# Mutations in a minibinder against a YlxR domain-containing protein

The binder covered a surface of short helices, strands and loops where hydrophobic side chains lay among charged residues and exposed backbone. The target was a YlxR domain-containing protein from Halarsenatibacteraceae, and the 93-residue minibinder met it with its second and third helices. All structures and binding effects described here were computed, and none was measured.

Target sequence: MSASPLEECAGCGDLRDEIELMRVVNNKGEVKVDPGSDLPGRGIYLCPQVKCLDLACEKNALKQELKVEITDELYESLVEEIKHG

Starting binder sequence: HHHHHLSKGQRKLIEKILERVLKEFEKMMKRYLKNADEEAINLAKWIFKRIKKKFIKALKEMSEEEIEENEEEIEEKFENKIDYIVEIVKKRQ

Structure prediction before any mutation:
């Protein structure tokens, strides 16, 4: 039985298998969801739940870790990824 | 040659594999996650979509012949990932 590495959700702080987390990365100045975990750049992990995205925003985790402001447009794109994968 | 990315044969094989794997995922959901709450079911589906995307990306790098020769192994790897999804989601219960 194999396991993937554990990563911390930037929202709720839980340690979870990477496979169940959404990776968000700043790739060359553009914030993207990285489903393959293969894009270079600073990244954070989030549970695919709006609750965890909201917690990360409240903590300024995206700003602090990714060095970007969270626009309404970016927020909405992350919600869509949570909903539709 | 390099003037296209997928042959018609590659596409058909990939679609065949994905159809069989989707049926297996649905069967495993019905069998093992029958009583799971909506959050757990949604997590399982979200993980499956991610795994599927990764497998499609990897299969596109293989020739039609490589896919055919390794079809059983590819499906087994996919099914092992489905088993892992069920394990993760059951732990959340």
């Amino acid at each position: 039985m194999s396991a993937s590495p554990l990563e911390e959700c930037a929202g709720c702080g839980d340690l979870r298998d990477e496979i169940e987390l959404m990776r968000v990365v700043n790739n060359k100045g553009e914030v993207k969801v990285d489903p393959g975990s293969d894009l270079p750049g600073r990244g954070i992990y989030l549970c695919p739940q709006v609750k965890c995205l909201d917690l990360a925003c409240e903590k300024n985790a995206l700003k602090q870790e990714l060095k970007v402001e969270i626009t309404d447009e970016l927020y909405e794109s992350l919600v869509e990824e949570i909903k539709h994968g | 040659h390099h003037h296209h990315h997928l042959s018609k044969g590659q596409r058909k094989l990939i679609e065949k594999i994905l159809e069989r794997v989707l049926k297996e995922f649905e069967k495993m959901m019905k069998r093992y996650l029958k009583n799971a709450d909506e959050e757990a079911i949604n997590l399982a589906k979200w993980i499956f979509k991610r795994i599927k995307k990764k497998f499609i990306k990897a299969l596109k790098e293989m020739s039609e012949e490589e896919i055919e020769e390794n079809e059983e192994e590819i499906e087994e790897k996919f099914e092992n990932k489905i088993d892992y999804i069920v394990e993760i989601v059951k732990k959340r219960q």

Each mutant was built on and compared with the baseline, the best design up to that point.

## R50L+I51L

The R50L+I51L mutant ranked worse than the starting design. In helix 2, R50 had hydrogen-bonded to the backbone of target E18, I19, L21 and P35, and both residues had rested against target I19. Leucine cannot form those side-chain bonds, but the mutant could not be placed reliably on the target, and neither mutation could be singled out as the cause.

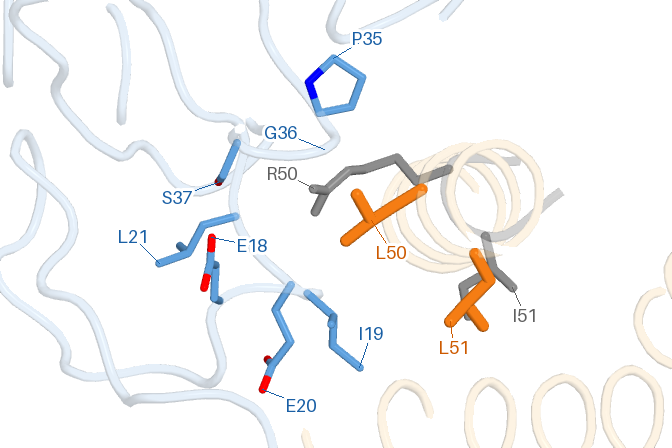
R50L+I51L near target E18, I19, L21 and P35, with old side chains in gray, new ones in orange and target residues in blue. The close-ups each come from a single predicted structure, whose polar contacts are dashed; a bond that most other predictions lack is treated as absent in the text.

## K49L

K49L, in helix 2, was predicted to be tolerated. The lysine's hydrogen bond to the backbone of target H84 gave way to a glancing contact, while binder R50 gained contacts with target P35 and G85. That bond appeared dispensable, but without a gain the baseline stayed.

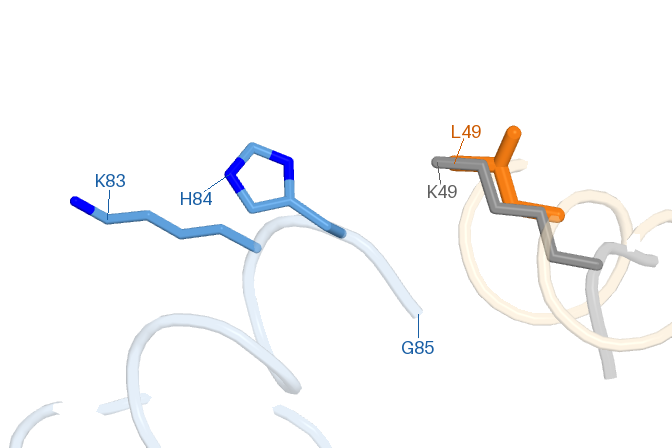
K49L beside target K83, H84 and G85.

## K53R

Predicted affinity held steady with K53R, also in helix 2. The lysine had hydrogen-bonded to the backbone of target G85, whereas arginine only grazed target P35. Binder K49 took up the bond to G85, possibly offsetting this and the contacts lost by binder W46 and Y84.

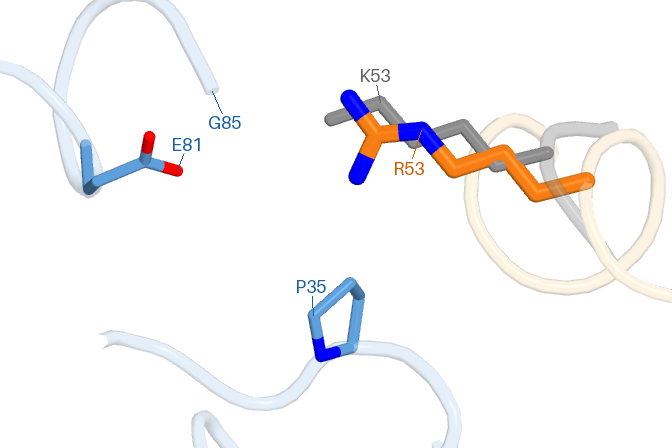
K53R with target P35, E81 and G85.

## W46F+I88Q

W46F+I88Q was predicted to be damaging, and no dependable binding pose emerged. W46, in helix 2, had lain against target L21, M22, P48 and G85 and hydrogen-bonded to the E81 backbone, while I88, in helix 3, had contacted target E20. The smaller ring lacks a hydrogen-bond donor and glutamine is more polar than isoleucine, so either change could have mattered.

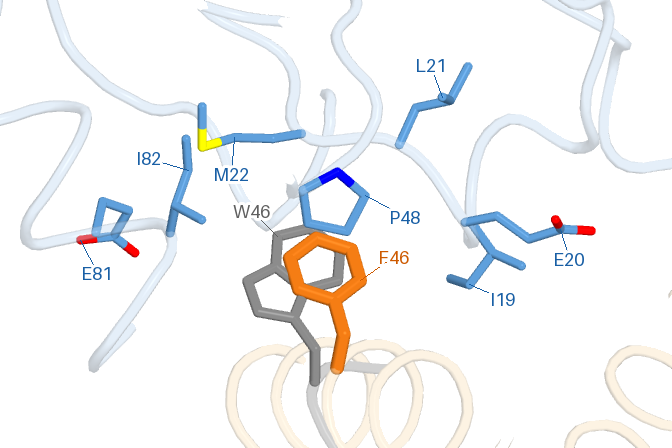
W46F among target L21, M22, P48 and E81.

## R92E

The R92E mutant was predicted to bind more weakly and had no well-defined position on the target. In helix 3, R92 had formed a salt bridge with target E20 while lying against the like-charged target R16. Glutamate might have suited R16, but it probably turned the attraction to E20 into repulsion.

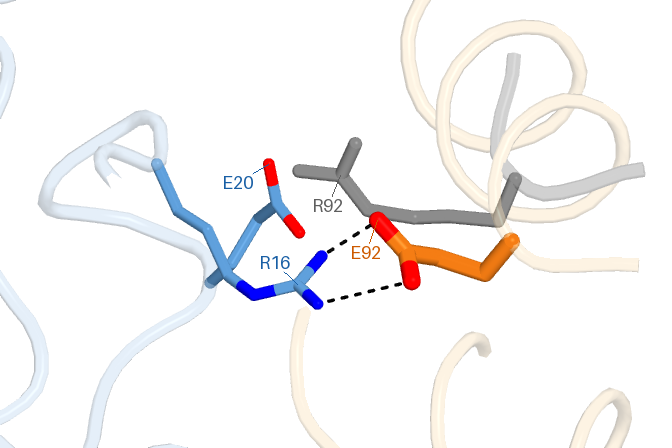
R92E near target R16 and E20.

## K57I

K57I left the ranking about the same. Neither side chain at this helix 2 position made a lasting contact with the target. Binder R50 lost its hydrogen bond to the target L21 backbone, with no evident cost.

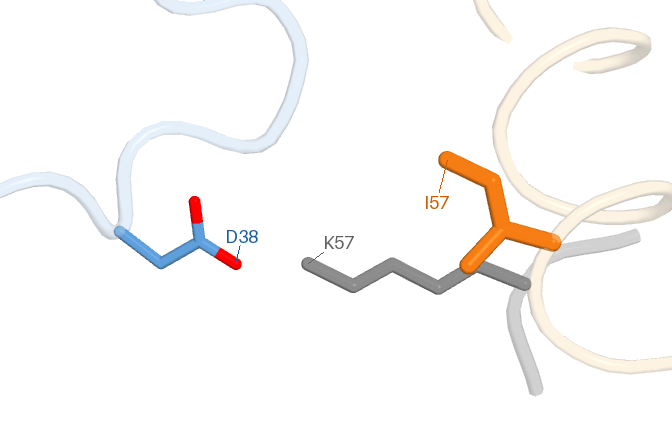
K57I and target D38.

## N42I+I47T

N42I+I47T was predicted to improve binding and became the baseline. Both positions lay in helix 2. N42 had made no stable contact, whereas I42 reached target I82 and K83, plausibly adding hydrophobic packing. The smaller T47 kept the contact with target I19 but gave up E20.

The binder also shifted. Its W46 gained target V33 and traded its backbone hydrogen bond from E81 to L21, and its K49 reached target P35. Binder R50 and K53 lost bonds to the backbone of target I19 and G85, respectively. The gain could not be assigned to either mutation alone.

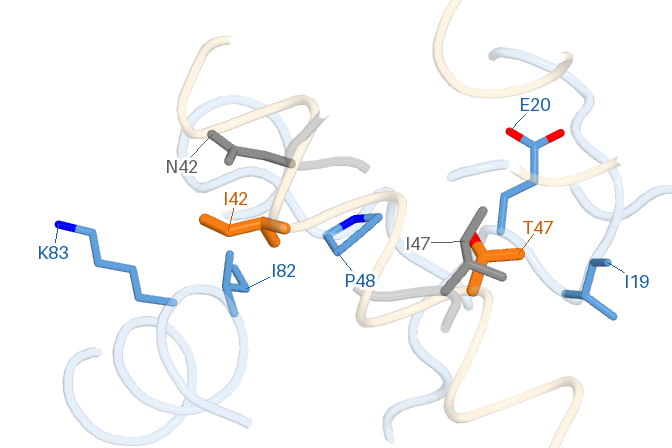
N42I+I47T with target I19, E20, P48, I82 and K83.

## R92H

With R92H, predicted affinity fell. Histidine still lay against target R16 and hydrogen-bonded to both R16 and E20, but the salt bridge to E20 was gone. Together with R92E, this suggested that the position needed a positive charge, for which the shorter, mostly neutral histidine was a poor substitute.

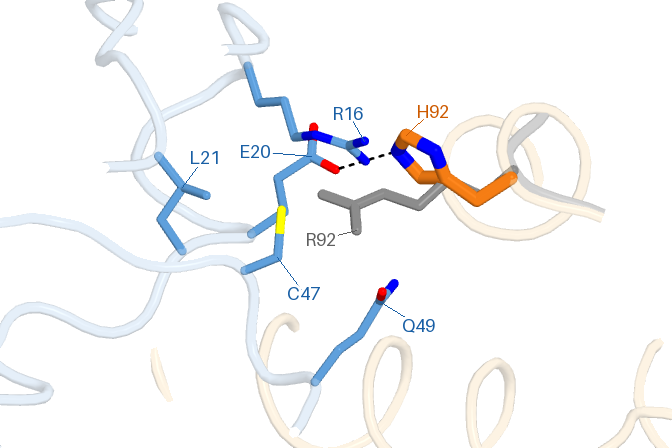
R92H near target R16, E20 and Q49.

## R50M

R50M ranked level with the baseline. In the shifted pose, R50 had hydrogen-bonded to target S37 and the backbone of E18, L21, D34 and P35, and had formed a salt bridge with E18. Methionine kept only the packing against target I19 and P35, and binder K49 lost its P35 contact. Arginine's polar network apparently gave little net benefit, perhaps because confining a flexible, charged side chain is costly.

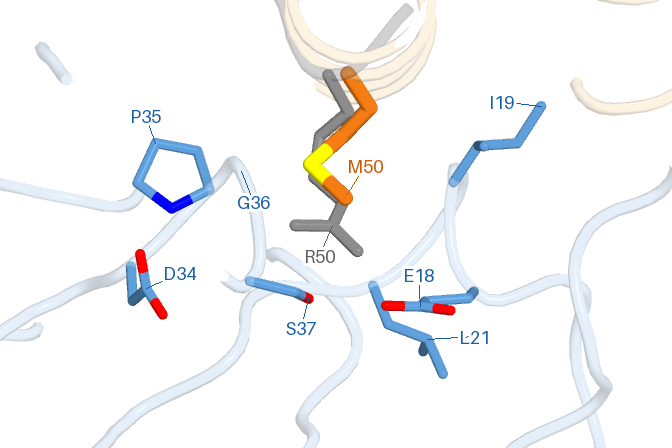
R50M among target E18, I19, L21, D34, P35 and S37.

## A58D

A58D made no appreciable difference to predicted binding. Neither alanine nor aspartate at this helix 2 position touched the target consistently, which probably explained why the added charge had no effect.

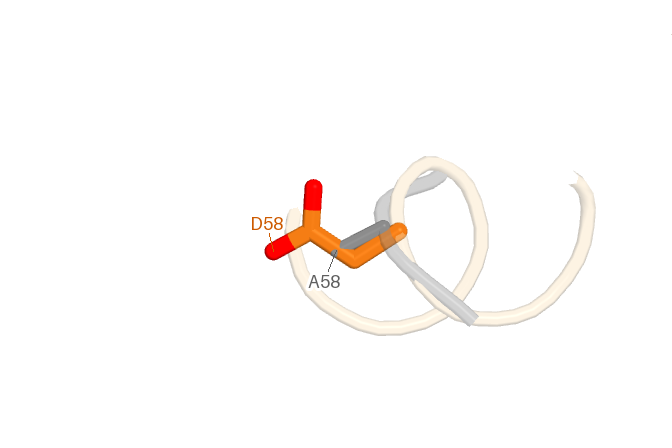
A58D, with no target residue close enough to be drawn.

## R50N

The R50N mutant was predicted to bind far more tightly and was carried forward. In place of arginine's network, asparagine hydrogen-bonded to the backbone of target I19, L21 and G36 and retained the packing against I19. The E18 salt bridge disappeared, as did the contact between binder K53 and target G36. A short, neutral amide can both donate and accept hydrogen bonds, so it may have matched this backbone at less cost than arginine while supplying bonds that methionine could not.

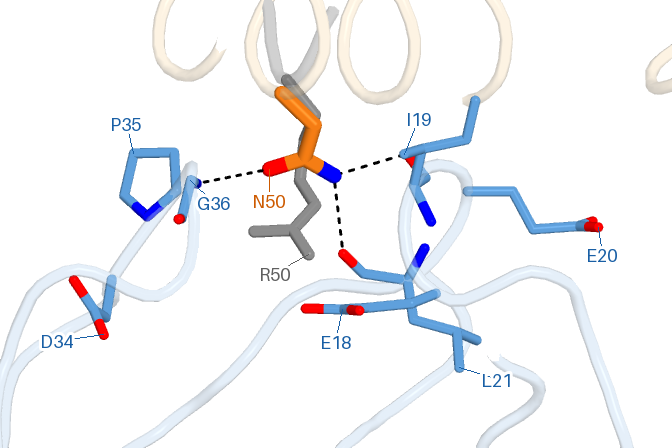
R50N among target E18, I19, L21 and G36.

## W46Y

W46Y was predicted to be tolerated, without displacing the baseline. Tryptophan had contacted target M22, V33 and P48 and hydrogen-bonded to the I82 backbone. Tyrosine kept M22 and P48, added L21 and hydrogen-bonded to E81. Binder K49 gained a salt bridge with target E81, and binder K54 reached target G36. Either aromatic ring seemed able to cover this hydrophobic patch.

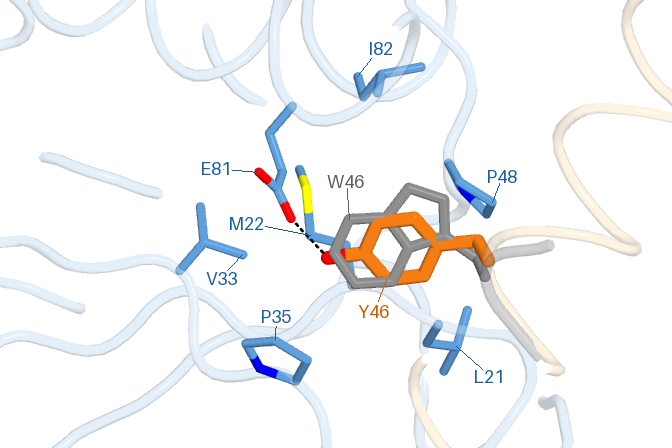
W46Y with target L21, M22, V33, P48, E81 and I82.

## I88V

I88V neither raised nor lowered predicted affinity noticeably. Isoleucine had touched target I19 and E20, and the shorter valine reached only E20. The lost contact seemed minor, perhaps because other binder residues still surrounded I19.

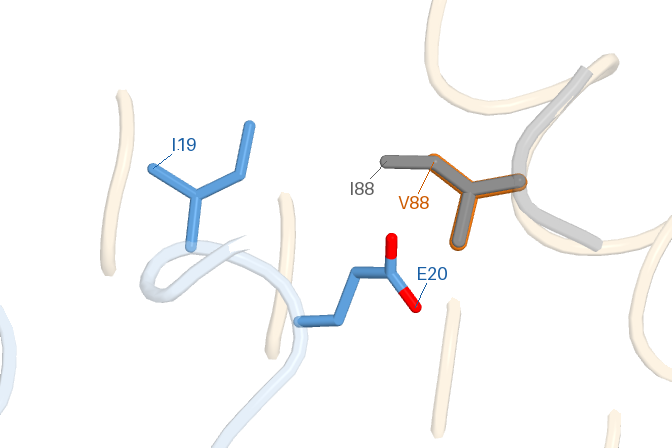
I88V beside target I19 and E20.

## L43Q+K54Y

The L43Q+K54Y mutant ranked about as well as the baseline. In helix 2, Q43 kept leucine's contact with target P48 and replaced packing against E20 with a bond to its backbone. Y54 exchanged lysine's salt bridge with target E18 for a hydrogen bond, stayed against I19 and reached G36, as did binder K53 and K57. These exchanges may have balanced out, although their separate effects were unknown.

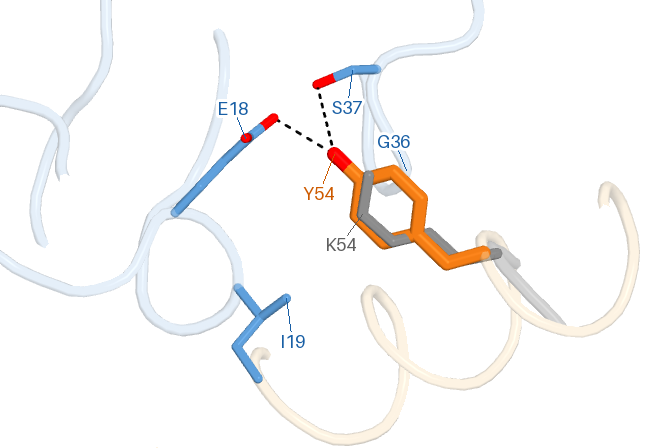
K54Y near target E18, I19 and G36.

## E39Q

E39Q was predicted to be advantageous and became the baseline. This helix 2 glutamate had only skimmed target Q49, and glutamine made similarly faint contacts with P48 and Q49. The contacts did not explain the gain, though removing a negative charge near an acid-rich surface may have helped.

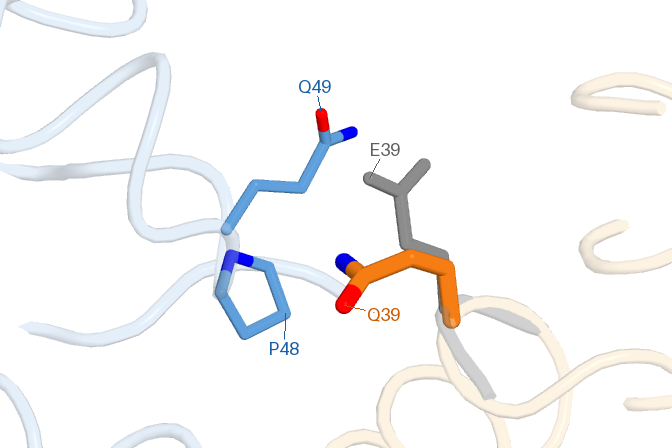
E39Q near target P48 and Q49.

## K57H

Predicted binding was essentially unchanged by K57H, which was not kept. In this baseline, K57 formed a salt bridge with target D38, a residue that histidine only brushed. The bridge lay at the edge of the interface and appeared to contribute little.

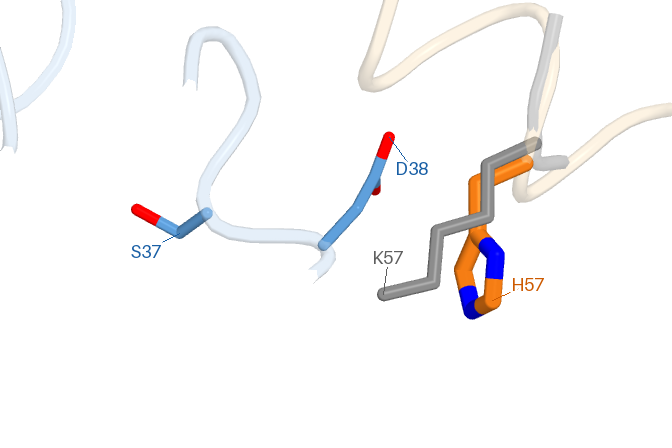
K57H beside target S37 and D38.

## The best design

The best design carried E39Q+N42I+I47T+R50N. It ranked far better than the starting design, and its interface was predicted with confidence.

Final binder sequence: HHHHHLSKGQRKLIEKILERVLKEFEKMMKRYLKNADEQAIILAKWTFKNIKKKFIKALKEMSEEEIEENEEEIEEKFENKIDYIVEIVKKRQ

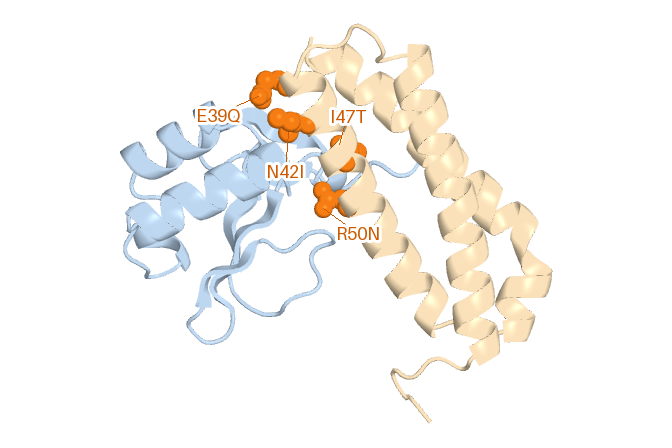
The final complex, with the target in pale blue, the binder in pale orange and side chains that differ from the start as orange spheres.

## What the predictions favored

The modelled interface centred on target I19, surrounded by binder T47, N50, I51, K54, Y84 and I88. The predictions most strongly favored asparagine at binder position 50, where a short, neutral amide bonded to the backbone of target I19, L21 and G36. They also favored arginine at 92 for its salt bridge with target E20, and accepted tryptophan or tyrosine at 46 over target M22 and P48. Isoleucine at 42, reaching target I82, was favored jointly with threonine at 47, and glutamine was preferred to glutamate at 39.

Binder positions 49, 53, 57 and 58 tolerated the substitutions tried, as did 88 with valine and the pair L43Q+K54Y. The changes to avoid, according to the predictions, were loss or reversal of the positive charge at 92 and the combinations R50L+I51L and W46F+I88Q.